Biochemist: The target is the ribonuclease P protein component from Bacillota.

Target sequence: MKFTVTIKRNHEFQRLYHKGKSAVTPYLALYCRKNRRMENRLGLTVGKKVGGAVTRNRVRRRVREIYRLHEGELRPGYDIVVVARVKAAFATYRQLERSFLSLADKLGLKAREAGEP

Starting antibody Fv, with heavy (HC) and light (LC) chains each numbered sequentially: VH: EVQLQESGPSLVKPSQTLSLTCSVTGDVQSIYFLSWIRKFPGNKLEYMGYIDYDGDTNYHPSLKSRISITRDTSKNQYYLQLNSVTTEDTATYYCASLLLGVWGAGTTVTVSS VL: DIVLTQSPATLSVTPGDSVSLSCRASQSIENILHWYQQKSHESPRLLIKYASTLESGIPSRFSGSGSGTDFTLSINSVETEDFGMYFCQQSLGVPPTFGGGTKLEIK

Predicted structure:
Amino acid sequence: MKFTVTIKRNHEFQRLYHKGKSAVTPYLALYCRKNRRMENRLGLTVGKKVGGAVTRNRVRRRVREIYRLHEGELRPGYDIVVVARVKAAFATYRQLERSFLSLADKLGLKAREAGEP
Amino acid sequence: EVQLQESGPSLVKPSQTLSLTCSVTGDVQSIYFLSWIRKFPGNKLEYMGYIDYDGDTNYHPSLKSRISITRDTSKNQYYLQLNSVTTEDTATYYCASLLLGVWGAGTTVTVSS
Amino acid sequence: DIVLTQSPATLSVTPGDSVSLSCRASQSIENILHWYQQKSHESPRLLIKYASTLESGIPSRFSGSGSGTDFTLSINSVETEDFGMYFCQQSLGVPPTFGGGTKLEIK
């Protein structure tokens, strides 16, 4: 991770669910809120409805890797929670990846491009 | 690579406003937060505040009544104003991107009659 | 404010010695602690980010460890270019805060 740390406390997740901006695809829900820090803070939620422990750990690992590989394309200074939906258990890696990137774009989380005003 | 350089007067009289400029060169788009930090005689560092990429500011509470951080994105310059200075404001002033760990060389400002 | 306490204040060593510098936080800062070197009349130079991640271009003789409240910067076989000030900085709390520094000096 370049500029992202982990959200650890449950009340921080709850704050994002209630007060954050959100968007969804069939595979993922994304919640975000501007923080008063300079880093991003990332939480991942993979509920029991997604599947058994092996399935949930596979989904969590894939979403974390997608985030890690695309972190440089994101703006710093946001709290972000990614919630895996039930269909995430049956998604390919590329379906999850496209889902994450489309949500990040919809929520205005993309980094500034070189040369943009 | 991004480079930061502070500039401004080296001497300011008590009760006046200290005004400094931070000029950014290189990968200017990599600066999402521009912070001002000062180092007092005796090597104590104090965070003063930042301005972010949206223009929102965050100031240390002890300075909030007399500090202003602004920017001019067309010039890639950031500005510090500190009002009503006293001799206790004598320090070396740095601009920095704390997220990138990149600092300017610093400029020493003495507040004296 | 989160207080960072560095020790020792001064560390006198001969080139080739291995040393450890301490930074202790007044409350847990997880791993969100960074180490800088500052030589006389120069900009601070980032060495280690997030307690243990070596910054690009920094010699491998530098390493960092710790989490929570206790953090260590280690220099394996000090070289003459390593003398100067070292300080830690945390960014978990608002505002960010800095340690008082450790001066690494010859002899």

Structural biologist: All structures and binding effects here are computed predictions, not laboratory measurements.

Biochemist: The first trial is HC tyrosine 32 to leucine, in CDR-H1. The tyrosine rests against target Pro76 and hydrogen-bonds to the backbone of target Arg112. Is the predicted effect on affinity enhancing, neutral or detrimental?

Structural biologist: Detrimental. Leucine still meets Pro76 but loses the hydrogen bond, and HC Gln29 and Ile31 lose their backbone bonds to Arg112. Tyrosine's reach and hydroxyl probably help hold this stretch of the target against the loop.

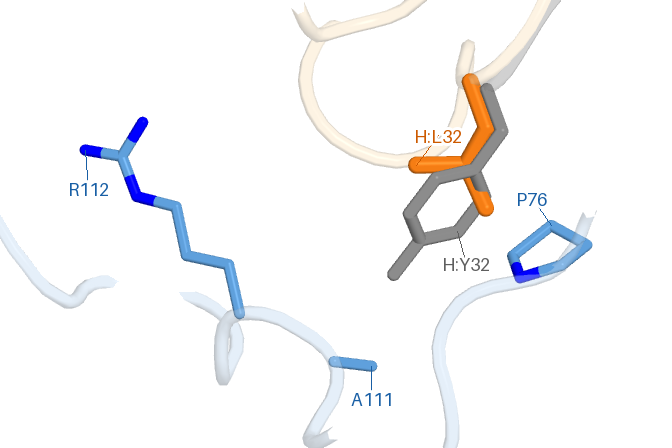
HC tyrosine 32 to leucine, with the old side chain gray, the new one orange, and target Pro76, Ala111 and Arg112 blue. In every panel, a dashed line is a polar contact in that particular model; the text goes by what most predictions agree on, which may be fewer bonds.

Biochemist: HC Tyr50, in CDR-H2, lies against target Met38. True or false: HC tyrosine 50 to glutamine is predicted to favor binding.

Structural biologist: False; binding should be about the same. Glutamine only grazes Met38, so the ring's contact seems dispensable. We keep the starting design.

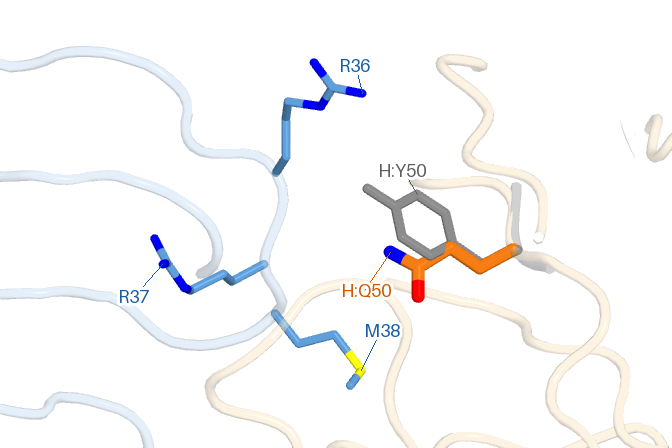
HC tyrosine 50 to glutamine, beside target Arg36, Arg37 and Met38.

Biochemist: LC Tyr50, in CDR-L2, brushes target Lys2, Phe3 and Glu39. Predict which way LC tyrosine 50 to histidine shifts affinity.

Structural biologist: Neither way; it is likely unchanged. Histidine hydrogen-bonds to Glu39 and HC Tyr32 picks up target Arg75, but LC Ser91 loses its bond to Glu39. That looks like an even trade, and the tyrosine stays.

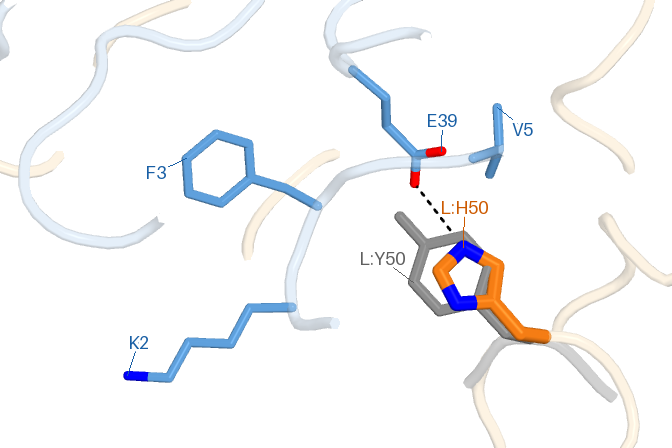
LC tyrosine 50 to histidine, with target Lys2, Phe3, Val5 and Glu39.

Biochemist: HC Leu99, in CDR-H3, sits against target Pro76. Tell me if HC leucine 99 to lysine compromises predicted binding.

Structural biologist: It doesn't; it strengthens it in the model, and this becomes the running best. Lysine keeps the Pro76 contact and adds a salt bridge to target Glu39. LC Ile32 and Tyr50 also engage Glu39, and LC Tyr50 meets target Phe3, though LC Glu30 leaves target Lys8. Lysine probably suits the site because its carbon chain can stand in for leucine while its charged tip reaches the acid.

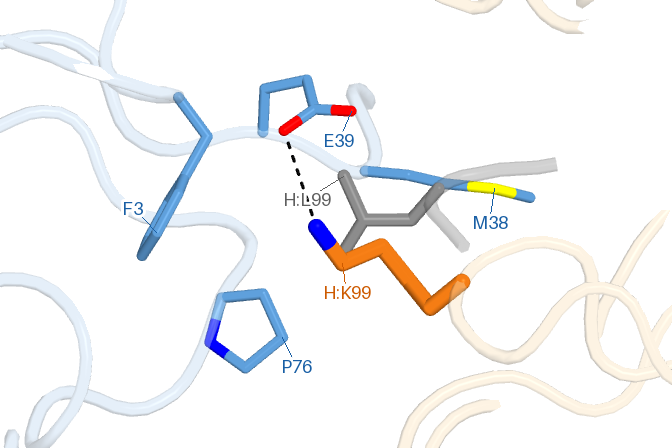
HC leucine 99 to lysine, among target Phe3, Met38, Glu39 and Pro76.

Biochemist: In the running best, HC Tyr50 only skims the target from Asn35 to Met38. I'm thinking about HC tyrosine 50 to aspartate. Worth it?

Structural biologist: Not for binding; no change is expected. Aspartate hardly reaches Met38 and forms no salt bridge with the nearby arginines. LC Val94 gains contact with target Arg36, while HC Tyr47 leaves Met38 and HC Asn58 loses its bond to the Arg36 backbone. We keep tyrosine.

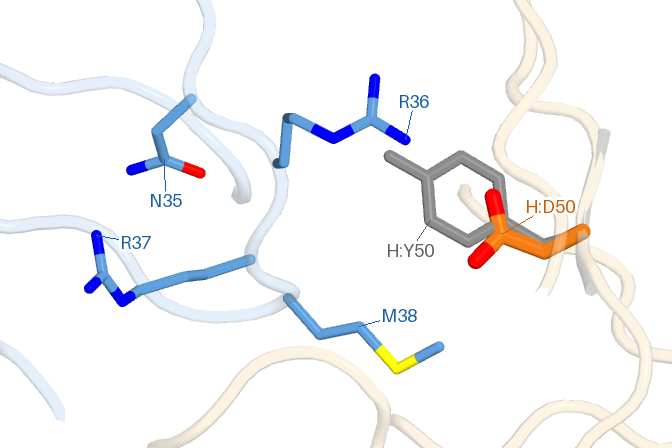
HC tyrosine 50 to aspartate, alongside target Asn35, Arg36, Arg37 and Met38.

Biochemist: Now take LC isoleucine 32 to alanine with LC valine 94 to proline. Ile32, in CDR-L1, contacts target Glu39, and Val94, in CDR-L3, contacts target Arg37. How would you classify the predicted effect?

Structural biologist: Detrimental, so neither is kept. Proline still touches Arg37, but alanine makes no lasting contact. LC Glu30 meets target Val5 and LC Ser91 leans on Glu39, evidently without compensating. The missing isoleucine bulk may be the cost, though proline could also constrain its loop.

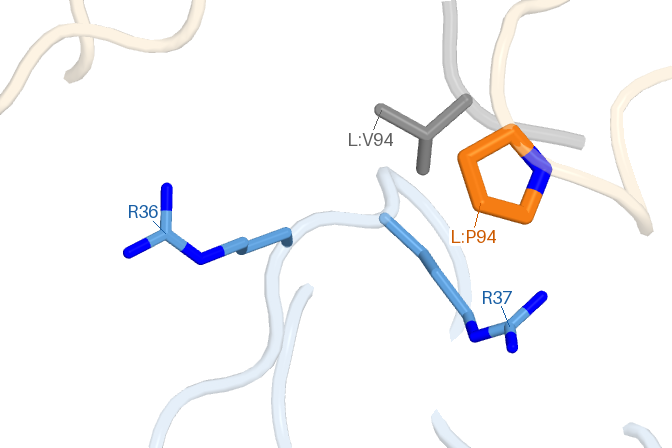
LC valine 94 to proline, near target Arg36 and Arg37.

Biochemist: HC tyrosine 50 to glutamine comes up again, now with HC Lys99 present and the tyrosine just brushing target Asn35 to Met38. True or false: it would favor binding in the model.

Structural biologist: False; predicted binding holds about level, and the running best stands. Glutamine grazes Met38, while HC Tyr47 loses that residue and the hydrogen bonds from HC Asn58 and LC Ser91 disappear. Those contacts may contribute little.

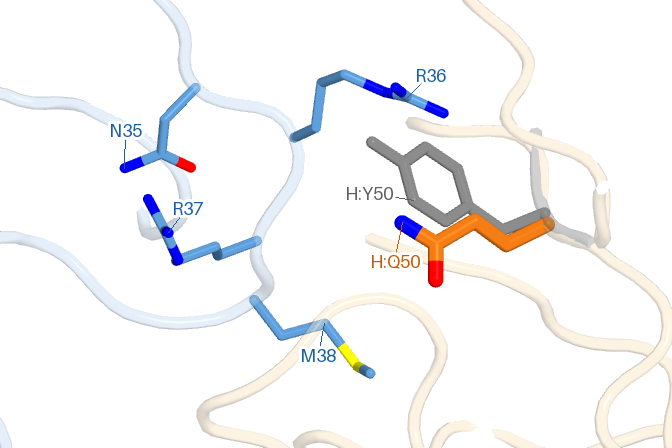
HC tyrosine 50 to glutamine, next to target Asn35, Arg36, Arg37 and Met38.

Biochemist: Consider LC isoleucine 32 to alanine with LC glycine 93 to arginine. The isoleucine lies against target Glu39, and the CDR-L3 glycine is just within reach of target Arg37. Which way does predicted affinity move?

Structural biologist: Downward, and both edits are dropped. Alanine again loses Glu39, the new arginine puts positive charge near Arg37, and HC Tyr47 leaves target Met38. Repulsion and lost packing are both plausible. The alanine has now featured in two unfavorable pairs, but neither isolates it.

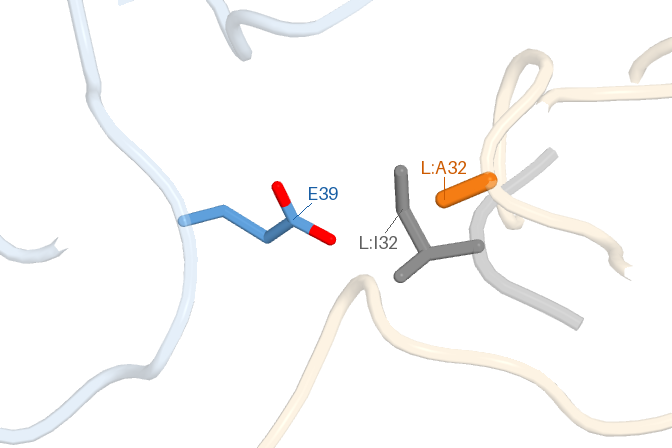
LC isoleucine 32 to alanine, with target Glu39.

Biochemist: HC Tyr53, in CDR-H2, lies along target Arg75 and hydrogen-bonds to it. Does HC tyrosine 53 to glutamate compromise predicted binding?

Structural biologist: No, it should be intact, though no better, so the edit is not kept. Glutamate stays against Arg75 and forms salt bridges with it and target Arg112. Burying a charge costs favorable interactions with water, which may cancel what the bridges offer.

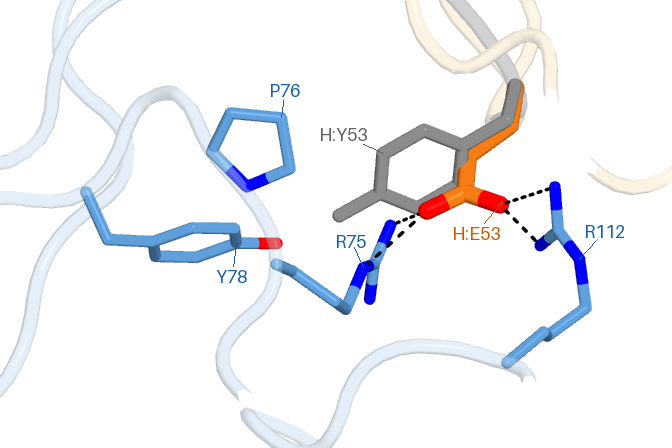
HC tyrosine 53 to glutamate, with target Arg75, Pro76, Tyr78 and Arg112.

Biochemist: What about HC tyrosine 53 to lysine with LC isoleucine 29 to valine? The tyrosine has that same hold on target Arg75, and the CDR-L1 isoleucine has no persistent target contact. Worth it?

Structural biologist: Probably, yes. A gain in binding is predicted, and both edits enter the running best. Yet lysine only brushes Arg75, valine stays clear of the target, and LC Ser91 loses its bond to target Glu39. The contacts don't explain the gain, and neither edit can be credited alone.

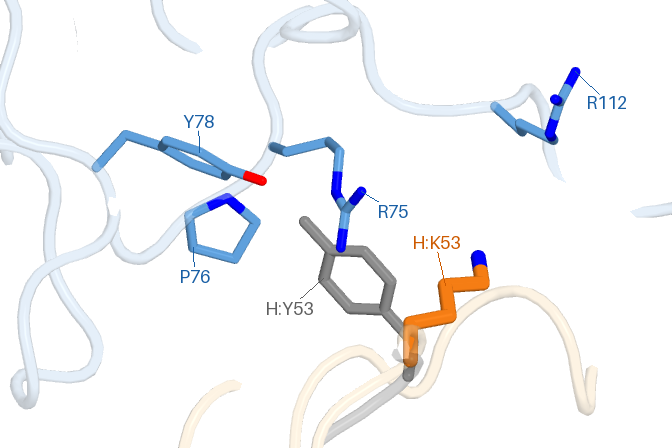
HC tyrosine 53 to lysine, with target Arg75, Pro76, Tyr78 and Arg112.

Biochemist: HC Asp54, in CDR-H2, nestles against target Lys34 and forms salt bridges with it and target Arg75. Classify the predicted effect of HC aspartate 54 to alanine.

Structural biologist: Strongly detrimental, so aspartate stays. The variant has no reliably predicted placement on the target, so I can't describe new contacts. The carboxylate probably anchors the loop between these basic residues, which a methyl group cannot do.

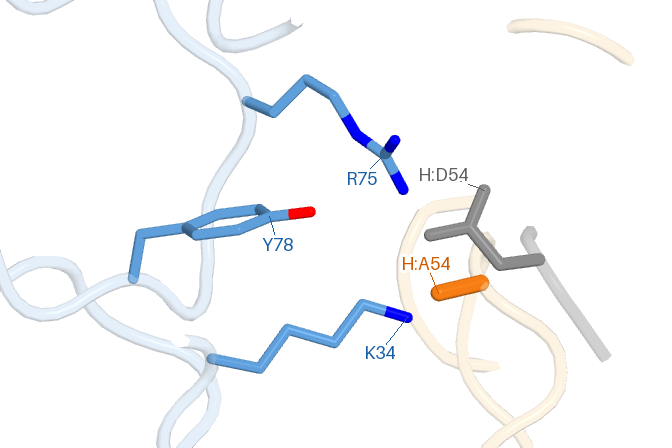
HC aspartate 54 to alanine, overlaid on the earlier design's pose, with target Lys34, Arg75 and Tyr78.

Biochemist: Next is HC tyrosine 50 to threonine with HC lysine 99 to asparagine. The tyrosine skims target Asn35, Arg36 and Met38; the lysine pairs with target Glu39 and touches Pro76. True or false: the pair is predicted to favor binding.

Structural biologist: False; it is expected to weaken binding, and neither is kept. Threonine grazes Met38, and asparagine makes only glancing contact with Met38 and Pro76. LC Ser91 regains Glu39, but HC Tyr47 leaves Met38 and LC Asn31 loses a bond to the target's Lys2 backbone. Since HC position 50 has tolerated other edits, I suspect the lost salt bridge, though threonine is untested alone.

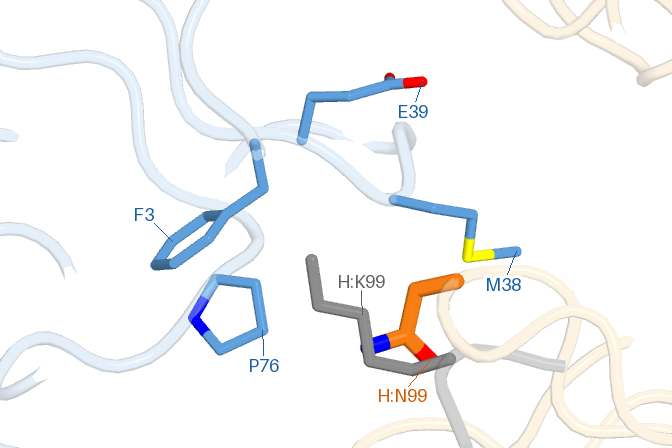
HC lysine 99 to asparagine, among target Phe3, Met38, Glu39 and Pro76.

Biochemist: LC Val94 rests against target Arg37. Predict how LC valine 94 to glutamate shifts affinity.

Structural biologist: It likely stays about where it is, so valine remains. Glutamate lies against target Arg36 instead, without a salt bridge. HC Tyr50 settles onto target Met38, while HC Asp54 loses its close packing with target Lys34. Nearby opposite charge apparently isn't enough.

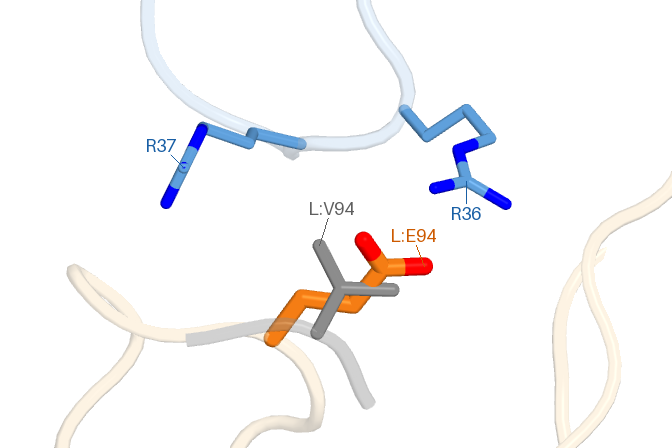
LC valine 94 to glutamate, near target Arg36 and Arg37.

Biochemist: HC Gln29, in CDR-H1, now only brushes target Glu116. Tell me if HC glutamine 29 to glutamate compromises predicted binding.

Structural biologist: No, it should be essentially unchanged, and glutamine stays. Glutamate grazes target Arg112 instead, and HC Tyr50 gains contact with target Met38. The position seems too loosely engaged for the charge to matter.

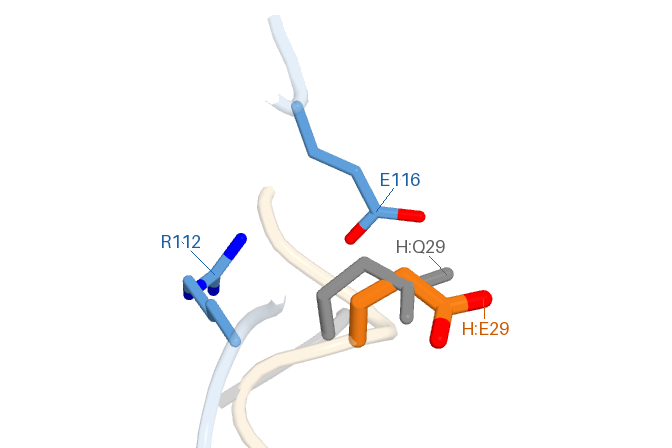
HC glutamine 29 to glutamate, with target Arg112 and Glu116.

Biochemist: Take HC tyrosine 32 to isoleucine with HC tyrosine 50 to serine. Tyr32 lies against target Arg75, Pro76 and Ala111 and bonds to the Arg112 backbone. Tyr50 skims target Asn35, Arg36 and Met38. Worth it?

Structural biologist: Probably not; binding is predicted to fall sharply, and both are dropped. No dependable binding arrangement emerges. Losing Tyr32 is the likelier cause, since leucine there was also unfavorable, but serine may contribute.

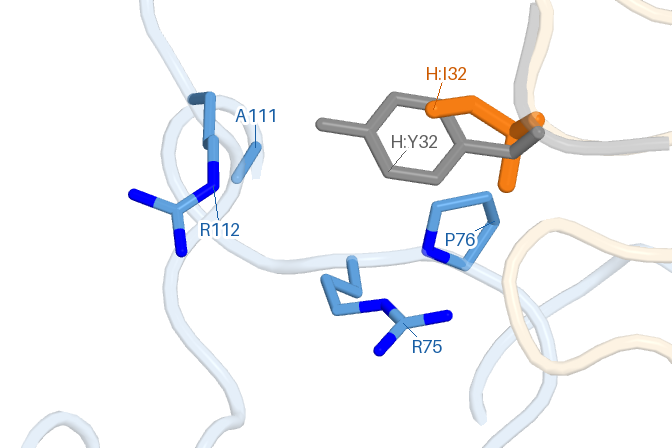
HC tyrosine 32 to isoleucine, overlaid on the earlier design's pose, with target Arg75, Pro76, Ala111 and Arg112.

Biochemist: Now LC valine 94 to methionine, where the valine contacts target Arg37. Is the predicted effect enhancing, neutral or detrimental?

Structural biologist: Enhancing, and it becomes the running best. Methionine keeps Arg37 and also reaches target Met38. HC Tyr50 closes onto Met38 as HC Tyr47 leaves it, the HC Thr57 backbone bonds to target Arg36, and HC Asp54 loses packing against target Lys34 while keeping its salt bridges. A longer, flexible, nonpolar side chain probably fits against Met38 better than short valine or charged glutamate.

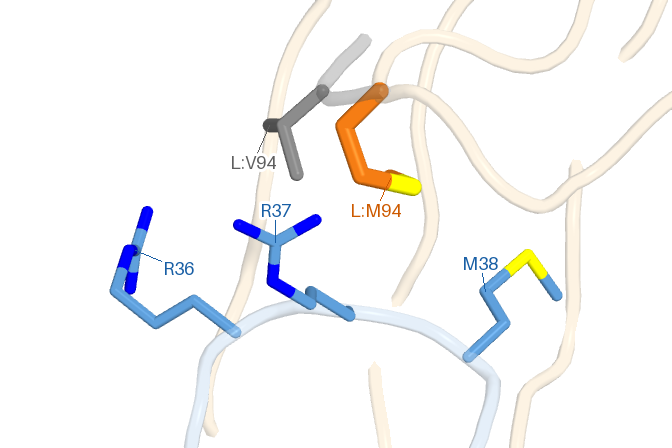
LC valine 94 to methionine, with target Arg36, Arg37 and Met38.

Biochemist: Which design is best overall?

Structural biologist: That one, carrying HC leucine 99 to lysine, HC tyrosine 53 to lysine, LC isoleucine 29 to valine and LC valine 94 to methionine. It is predicted to bind far better than the start, with a confidently modelled interface.

Its sequence is: VH: EVQLQESGPSLVKPSQTLSLTCSVTGDVQSIYFLSWIRKFPGNKLEYMGYIDKDGDTNYHPSLKSRISITRDTSKNQYYLQLNSVTTEDTATYYCASLKLGVWGAGTTVTVSS VL: DIVLTQSPATLSVTPGDSVSLSCRASQSVENILHWYQQKSHESPRLLIKYASTLESGIPSRFSGSGSGTDFTLSINSVETEDFGMYFCQQSLGMPPTFGGGTKLEIK

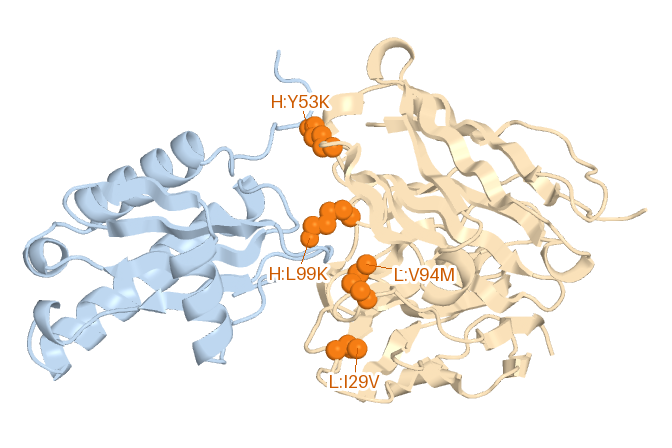
The whole final complex, with the target pale blue, the binder pale orange and the side chains that differ from the start as orange spheres.

Biochemist: So what does this target want from a binder?

Structural biologist: The predictions favor an acidic CDR-H2, with HC Asp52, Asp54 and Asp56 around target Lys34, and Asp54 also reaching Arg75. They favor tyrosine at HC 32, covering target Pro76 and bonding to the Arg112 backbone, and a long positive side chain at HC 99 for target Glu39. Target Met38 suits nonpolar neighbors such as HC Phe33, HC Leu98 and LC Met94. HC positions 29, 50 and 53 appear more forgiving.

They argue against removing the HC Asp54 charge or making HC 32 aliphatic and, less certainly, against shortening HC Lys99 or LC Ile32 or placing an arginine beside target Arg37. Extra acids near the target's arginines bring no predicted gain, even where salt bridges form.